Scientist: The target is a putative transcriptional regulator from Burkholderiaceae: METIYDDALCADDNAQKKTDDLARDIIEQIADRWSILVIDALGTRGEMRFSRLREQIGGVSQKMLTKTLRQLERDGLVSRHVHPVIPPRVDYRLTPLGKSLLEKICGIWEWAETHMTEMEAARLQFDRKESGPIQQGHAMRQPVGRFG

The starting design is an 85-residue minibinder: GLILRIYLLPPGAPPGSPDRTLLKERRLGPEDADLVDFAMANEAAGNNFTPEEFEAFKVTYKQIIPELPDDIDPRDFVADPEEEN

Predicted starting complex, target first:
């Protein structure tokens, strides 16, 4: 009884630390520009081959896209499907886990949109206190693609 | 640009073995998307080929390196795309 109880308590502490470490790793992953762009492209356009994905994202090197896809696959967010045609072909897709993560990322983006004016006002107030006369170079409202 | 490199692996060696032998190097242009996909498919398949995959990879290596024997084992090769410096 005591040994089982002690093991359960130790496992709970170890599980919480492991969960916290993994959560940090995933947060760092989604802060990576290329990871977000890959997840968004696959979620928005569906599965696609490597060359199509690189074209869709734009501005990413083959080396960086390969690294990003490997990491996303290692984390269970993206999978490869090999088609045995000649030559063999691979399509990349979001896993169900990857899709659920995209929903959370979109929630954060929507939060930012909702609060953008309030945040901009706070920044201007802070900058006036720091810099004196009004700073006009803040381009927070500039239109850009959803994630890029 | 991109360069596709095809290596012969020593028996049982992993794809990145320092003992692998470069067999072919080919600069890839915009129309060579299929060869990039081939390299990515090669990485994904690893050493667990279905019979259809085994044949597809074998034929593809022969197309890239026509000098290879007809009876090659695609598990002995690796295709690796790399960016030029």
């Amino acid at each position: 009884m005591e040994t089982i109880y002690d093991d359960a308590l130790c496992a709970d502490d170890n599980a919480q630390k492991k969960t916290d470490d993994l959560a940090r790793d995933i947060i760092e992953q989604i802060a990576d520009r290329w990871s977000i762009l890959v997840i968004d492209a696959l979620g928005t356009r569906g599965e696609m081959r490597f060359s199509r994905l690189r074209e869709q994202i734009g501005g990413v090197s083959q080396k960086m896209l390969t690294k990003t896809l490997r990491q996303l696959e290692r984390d269970g967010l993206v999978s490869r499907h090999v088609h045995p045609v000649i030559p063999p072909r691979v399509d990349y897709r979001l896993t169900p886990l990857g899709k659920s993560l995209l929903e959370k990322i979109c929630g954060i983006w929507e939060w930012a949109e909702t609060h953008m004016t309030e945040m901009e006002a706070a920044r201007l107030q802070f900058d006036r206190k720091e810099s004196g006369p009004i700073q006009q170079g803040h381009a927070m409202r500039q239109p850009v693609g959803r994630f890029g | 640009g991109l360069i596709l490199r095809i290596y012969l692996l020593p028996p049982g060696a992993p794809p990145g073995s320092p003992d692998r032998t470069l067999l072919k190097e080919r600069r890839l242009g915009p129309e060579d998307a299929d060869l990039v996909d081939f390299a990515m498919a090669n990485e994904a398949a690893g050493n667990n080929f279905t019979p259809e995959e085994f044949e597809a990879f074998k034929v593809t290596y022969k197309q890239i390196i026509p000098e290879l024997p007809d009876d090659i084992d695609p598990r002995d090769f690796v295709a690796d795309p790399e960016e030029e410096n």

Where do they meet?

Colleague: The structures and binding outcomes here all come from prediction, not measurement. The binder's first helix lies against target F50 and the arginines R49, R70, R80 and R89. Its second helix covers target V82 and a nonpolar loop containing P84, I86, P87 and P88. Binder strands reach target R54, S61 and Q62. Each variant is compared with its parent, the best design so far.

Scientist: What does A33G+F38W+F57I do? Binder A33 grazes target R49 and S51, and both phenylalanines rest on target P88.

Colleague: It ranks about level with the parent, which stays. W38 reaches target P87 as well as P88, I57 keeps P88, and G33 grazes R49. Binder V36 and A41 lose packing, so gains and losses may cancel.

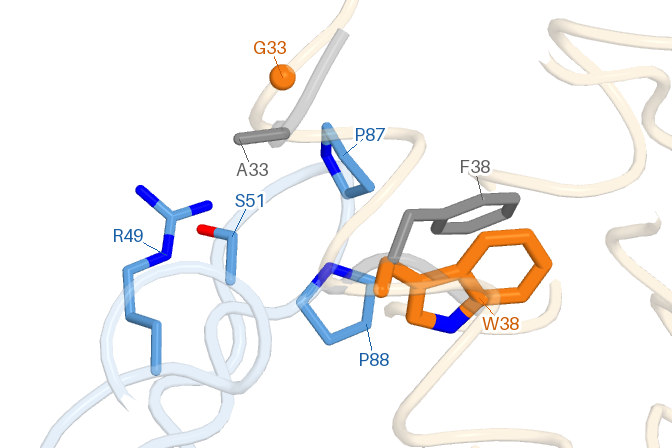
F38W and A33G near target R49, S51, P87 and P88, with old side chains gray, new ones orange and target residues blue. Only one of the repeated predictions is pictured each time, with dashes for its possible hydrogen bonds; only those that persist from model to model count as bonds in the text.

Scientist: And A33E+M40F+E53F? Binder M40 lies on target F50 and makes a backbone hydrogen bond to R80, while binder E53 touches target V82 and P84.

Colleague: This variant ranks lower. E33 forms salt bridges with target R49 and R52, and F53 keeps its neighbors. F40 touches target F50 and Q62 but lacks the hydrogen bond. Binder V36 also leaves F50, perhaps because the added bulk shifts the helix, though no single mutation can be blamed.

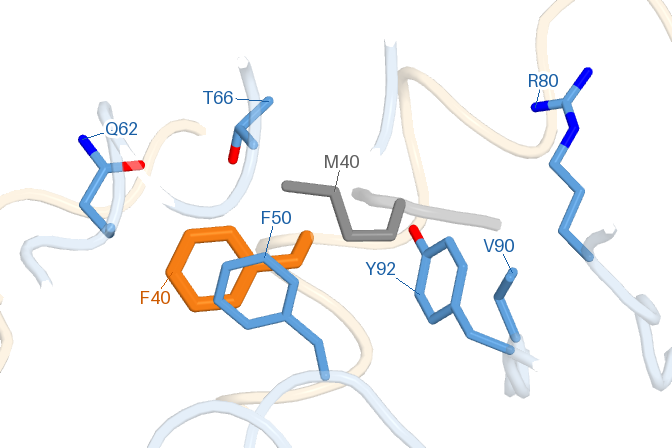
M40F among target F50, Q62, T66 and R80.

Scientist: What about A45V+V59A+E83D? Binder A45 just reaches target V82, and V59 touches target I86. Binder E83 pairs with target R54, lies against S61 and Q62, and hydrogen-bonds to the Q62 backbone.

Colleague: The combination is computed to be favorable and becomes the parent. V45 sits against V82, and A59 still touches I86. D83 keeps the old contacts and adds a hydrogen bond to the backbone of target K63. Fuller nonpolar packing and a shorter acid that fits the backbone could both contribute.

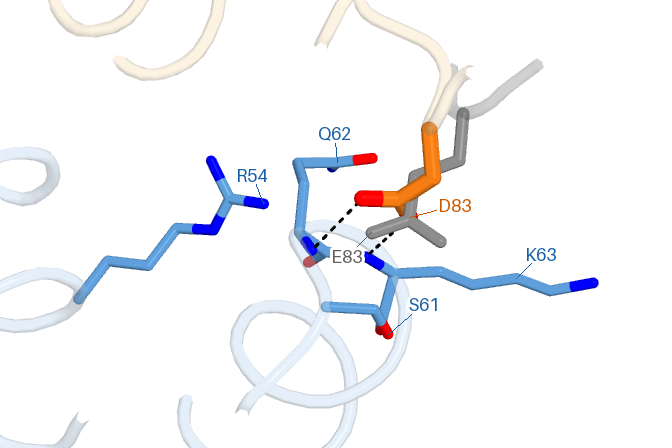
E83D beside target R54, S61, Q62 and K63.

Scientist: Next is L2M+D37A+F38I. Binder L2 touches target R54 and Q62, and F38 covers target P87 and P88. Binder D37 forms a salt bridge with target R49, touches R89, and hydrogen-bonds to the side chain and backbone of S51.

Colleague: By the model, it is far less likely to bind, and no reliable placement emerges. Alanine cannot make the aspartate's polar bonds, a plausible cause, although the other mutations may matter too.

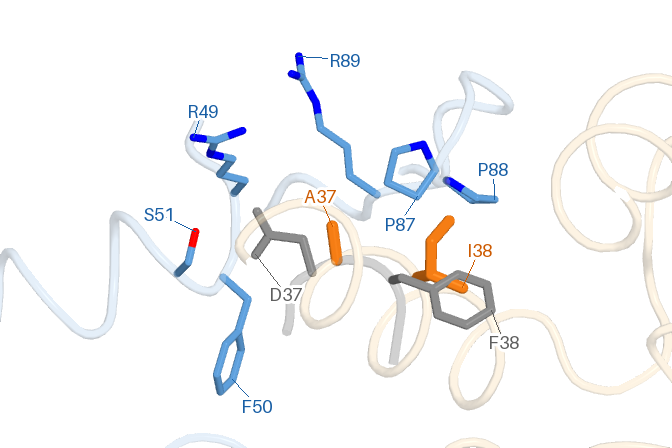
D37A and F38I laid onto the parent's pose, near target R49, S51, P87 and P88.

Scientist: How does F57H fare, given that binder F57 rests on target P88?

Colleague: It ranks lower. H57 still meets P88, but binder F38 loses target P87. A smaller, more polar ring probably supports the packing around these prolines less well.

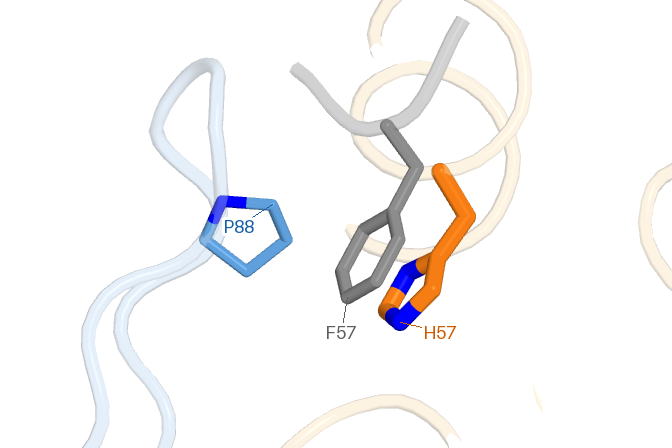
F57H next to target P88.

Scientist: And P81L? Binder P81 lies against target Q62.

Colleague: That one ranks higher and is carried forward. L81 keeps Q62, while binder V36 gains target S51 and binder M40 gains target T66. Binder D83 gives up its salt bridge to target R54. Replacing the rigid proline may let the strand and first helix settle more snugly.

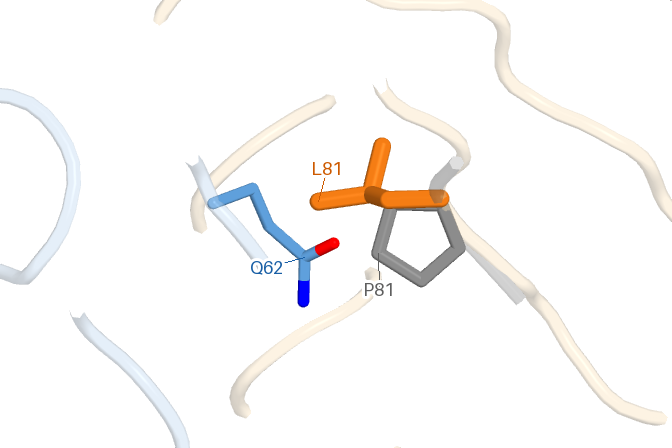
P81L beside target Q62.

Scientist: What happens with K58Q? Binder K58, in the second helix, has no lasting contact with the target.

Colleague: The ranking is essentially unchanged, so the parent stays. Q58 also stays clear of the target, which probably explains why the lost charge matters little.

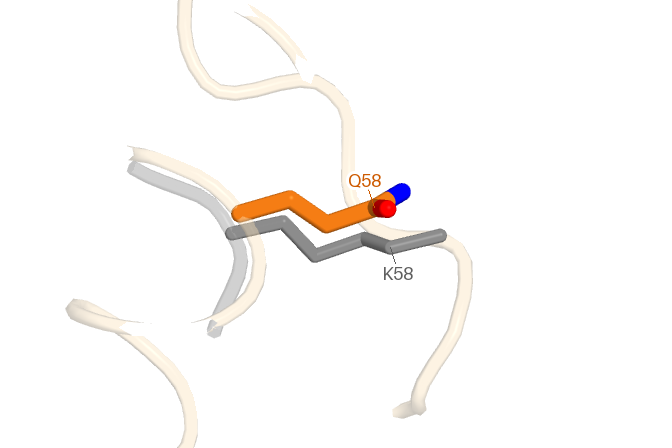
K58Q, with no target residue close enough to draw.

Scientist: What about D37P, at the binder aspartate that bonds to target R49 and S51?

Colleague: It is computed to be strongly unfavorable, and the binder cannot be placed with confidence. Position 37 alone is responsible here. Proline removes the polar bonds and may also distort the helix, and those effects cannot be separated.

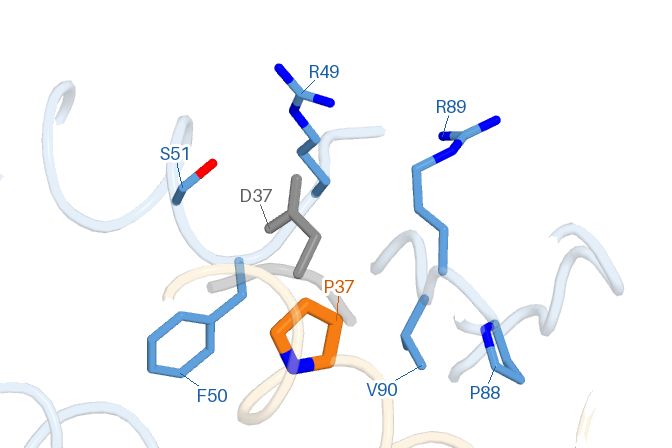
D37P among target R49, F50, S51 and R89.

Scientist: Consider A33E+A44V+T60I. Binder A33 grazes target S51, A44 touches target R80, and T60 lies on target P87 and P88.

Colleague: It ranks far lower, despite new contacts. E33 pairs with target R49 and R52, V44 adds target V82, and I60 keeps both prolines. However, binder D37 loses its packing against R49 and its bond to the S51 backbone. E33 may compete with D37 for that arginine. Both variants containing it rank lower, but neither isolates it.

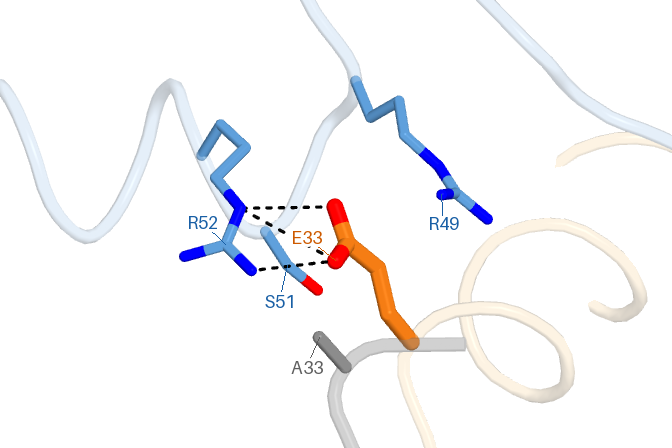
A33E near target R49, S51 and R52.

Scientist: And N42F+A56S+T60Q? Binder N42 has no stable partner on the target, A56 sits against target P84 and P88, and T60 against P87 and P88.

Colleague: Binding is much less likely, by the model. Without a trustworthy pose there are no contacts to interpret. Serine and glutamine may be a poor match for the nonpolar loop, though F42 could also interfere.

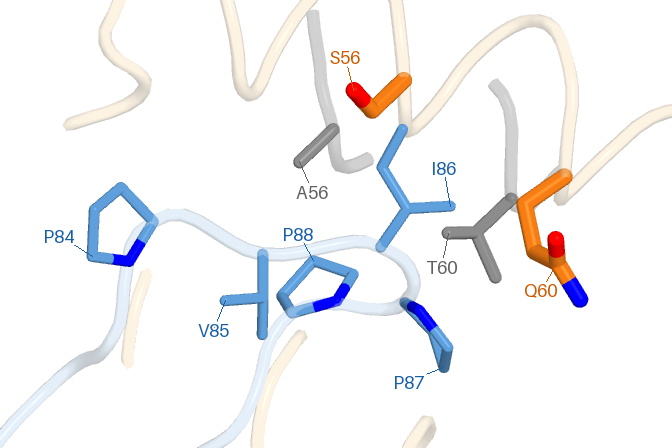
A56S and T60Q along the target loop from P84 to P88.

Scientist: Binder E43 forms salt bridges with target R70 and R80. What does E43Q do?

Colleague: It ranks about the same and is not kept. Both bridges vanish, and Q43 only brushes target T66. Such charge pairs may gain little over interacting with water, which would make them dispensable.

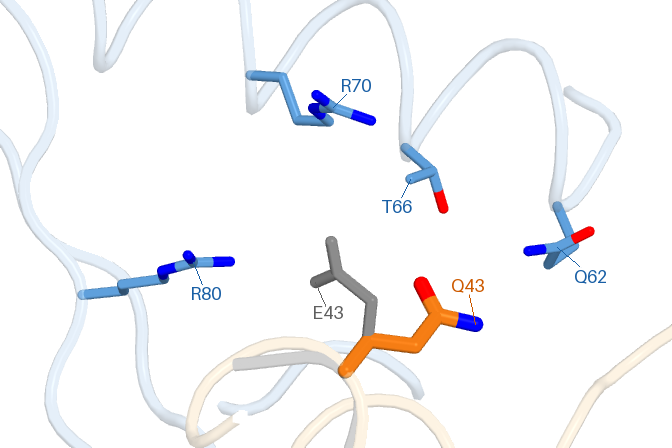
E43Q with target Q62, T66, R70 and R80.

Scientist: How about A33T+D37Q+A56L? Binder A33 is at the edge of target S51, D37 bonds to target R49 and S51, and A56 meets target P84 and P88.

Colleague: This ranks far below the parent, with no dependable pose. Glutamine can hydrogen-bond, but it is longer than aspartate and uncharged, so it probably fits that site poorly. Leucine could also crowd the prolines.

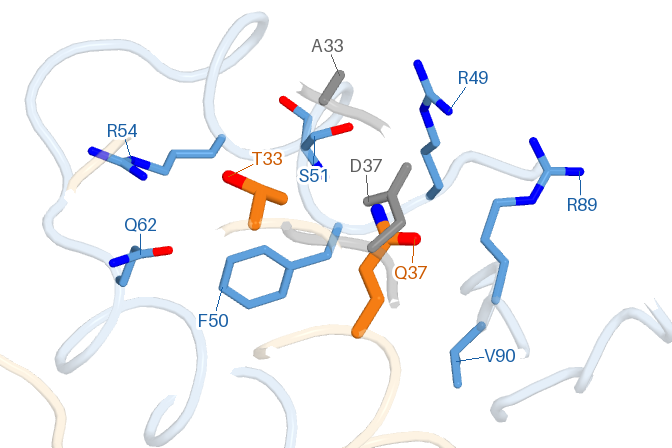
D37Q and A33T near target R49, F50, S51 and R54.

Scientist: And P18G, in a binder loop that makes no sustained target contact?

Colleague: It is computed to be roughly neutral, and the parent stands. G18 remains away from the target, so extra flexibility there seems to matter little.

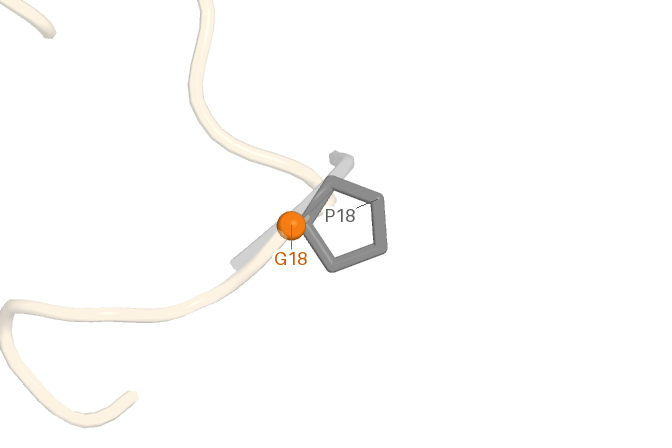
P18G, with no target residue near enough to show.

Scientist: What of A44S+T60Y+E67D? Binder A44 touches target R80, T60 touches target P87 and P88, and the binder's loop residue E67 has no regular partner.

Colleague: The set is computed to be unfavorable. S44 only skims target R80 and V82, Y60 keeps the prolines, and D67 stays off the interface. Binder L2, V36 and D37 lose packing against target R54, S51 and R49, respectively, though other contacts appear. The polar serine or bulky tyrosine may shift how the binder sits.

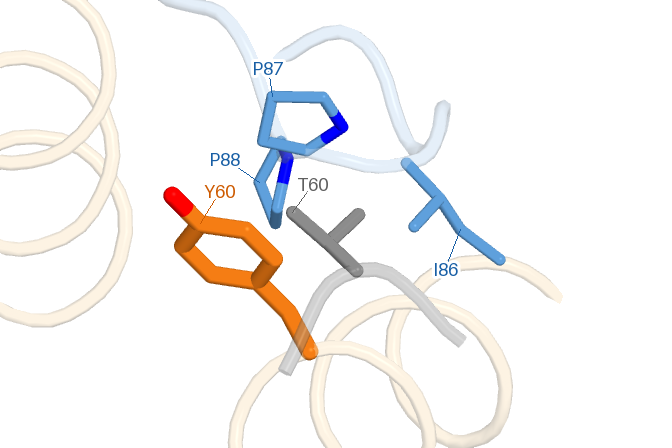
T60Y beside target I86, P87 and P88.

Scientist: What does A33N do alone, where the alanine lightly touches target S51?

Colleague: It ranks level with the parent, which is retained. N33 lies against target F50 and S51 and hydrogen-bonds to R54 and Q62. Meanwhile binder D34 loses its salt bridge to target R49, and binder V36 leaves S51. The new bonds appear to be a trade.

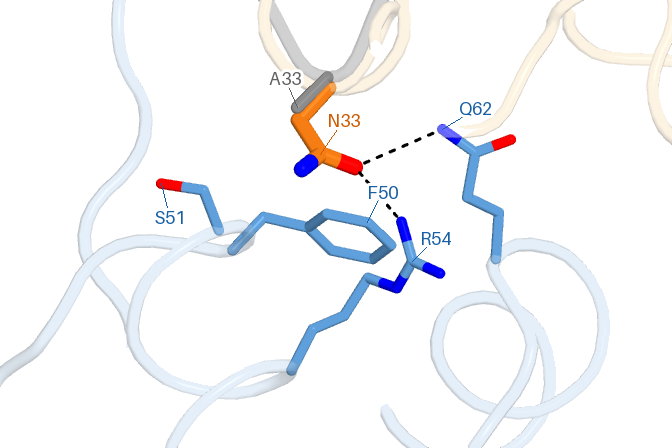
A33N with the old binder laid onto the new pose, near target F50, S51, R54 and Q62.

Scientist: And L2Y+F38W+F57I? Binder L2 touches target R54, F38 covers target P87 and P88, and F57 meets P88.

Colleague: The model makes it far less likely to bind. Y2 has no steady hold on the target, W38 keeps both prolines, and I57 hardly reaches P88. Binder V36 and D37 also lose packing. F38W+F57I is tolerated alongside A33G, which casts suspicion on L2Y, but the parent differs too, so the cause remains uncertain.

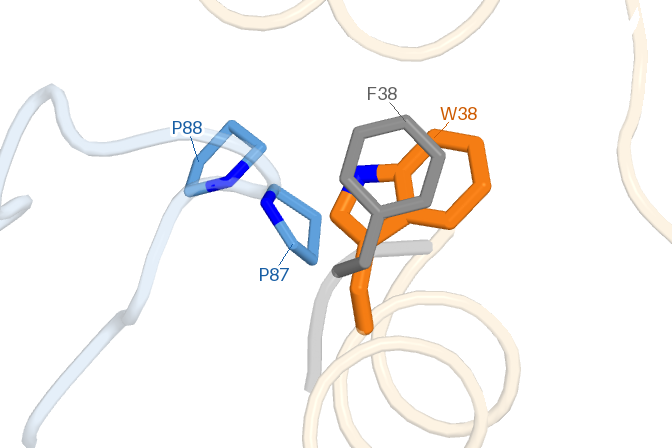
F38W against target P87 and P88.

Scientist: Which design comes out best overall?

Colleague: The one carrying A45V+V59A+P81L+E83D, which ranks far higher than the start and has a confidently predicted interface: GLILRIYLLPPGAPPGSPDRTLLKERRLGPEDADLVDFAMANEAVGNNFTPEEFEAFKATYKQIIPELPDDIDPRDFVADLEDEN

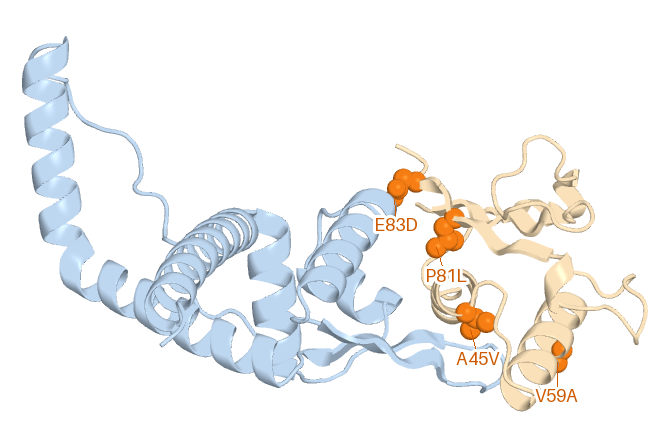
The whole final complex, with the target pale blue, the binder pale orange and side chains that differ from the start as orange spheres.

Scientist: So what does this target want from a binder?

Colleague: The predictions favor an aspartate at binder position 37, joining target R49 and S51. Every variant replacing it ranks far lower, although only proline is tested alone. Nearby, nonpolar V36 and M40 on the binder cover target F50.

Against the target's proline-rich loop, they favor phenylalanine at binder 57, an aromatic ring at 38, and compact residues at 56 and 60, with most of that evidence coming from combined mutations. Leucine at binder 81, against target Q62, is favorable by itself. Valine at 45 on target V82 and aspartate at 83 on the target's Q62 and K63 backbone are favored as a group with A59.

The predictions argue against histidine at 57 and proline at 37, and less certainly against glutamate at 33, tyrosine at 2, or larger residues at 44, 56 and 60. Salt bridges are not worth adding for their own sake: those from binder E43 appear dispensable, and new contacts tend to bring no predicted gain when the first helix loses its fit around target R49, F50 and S51.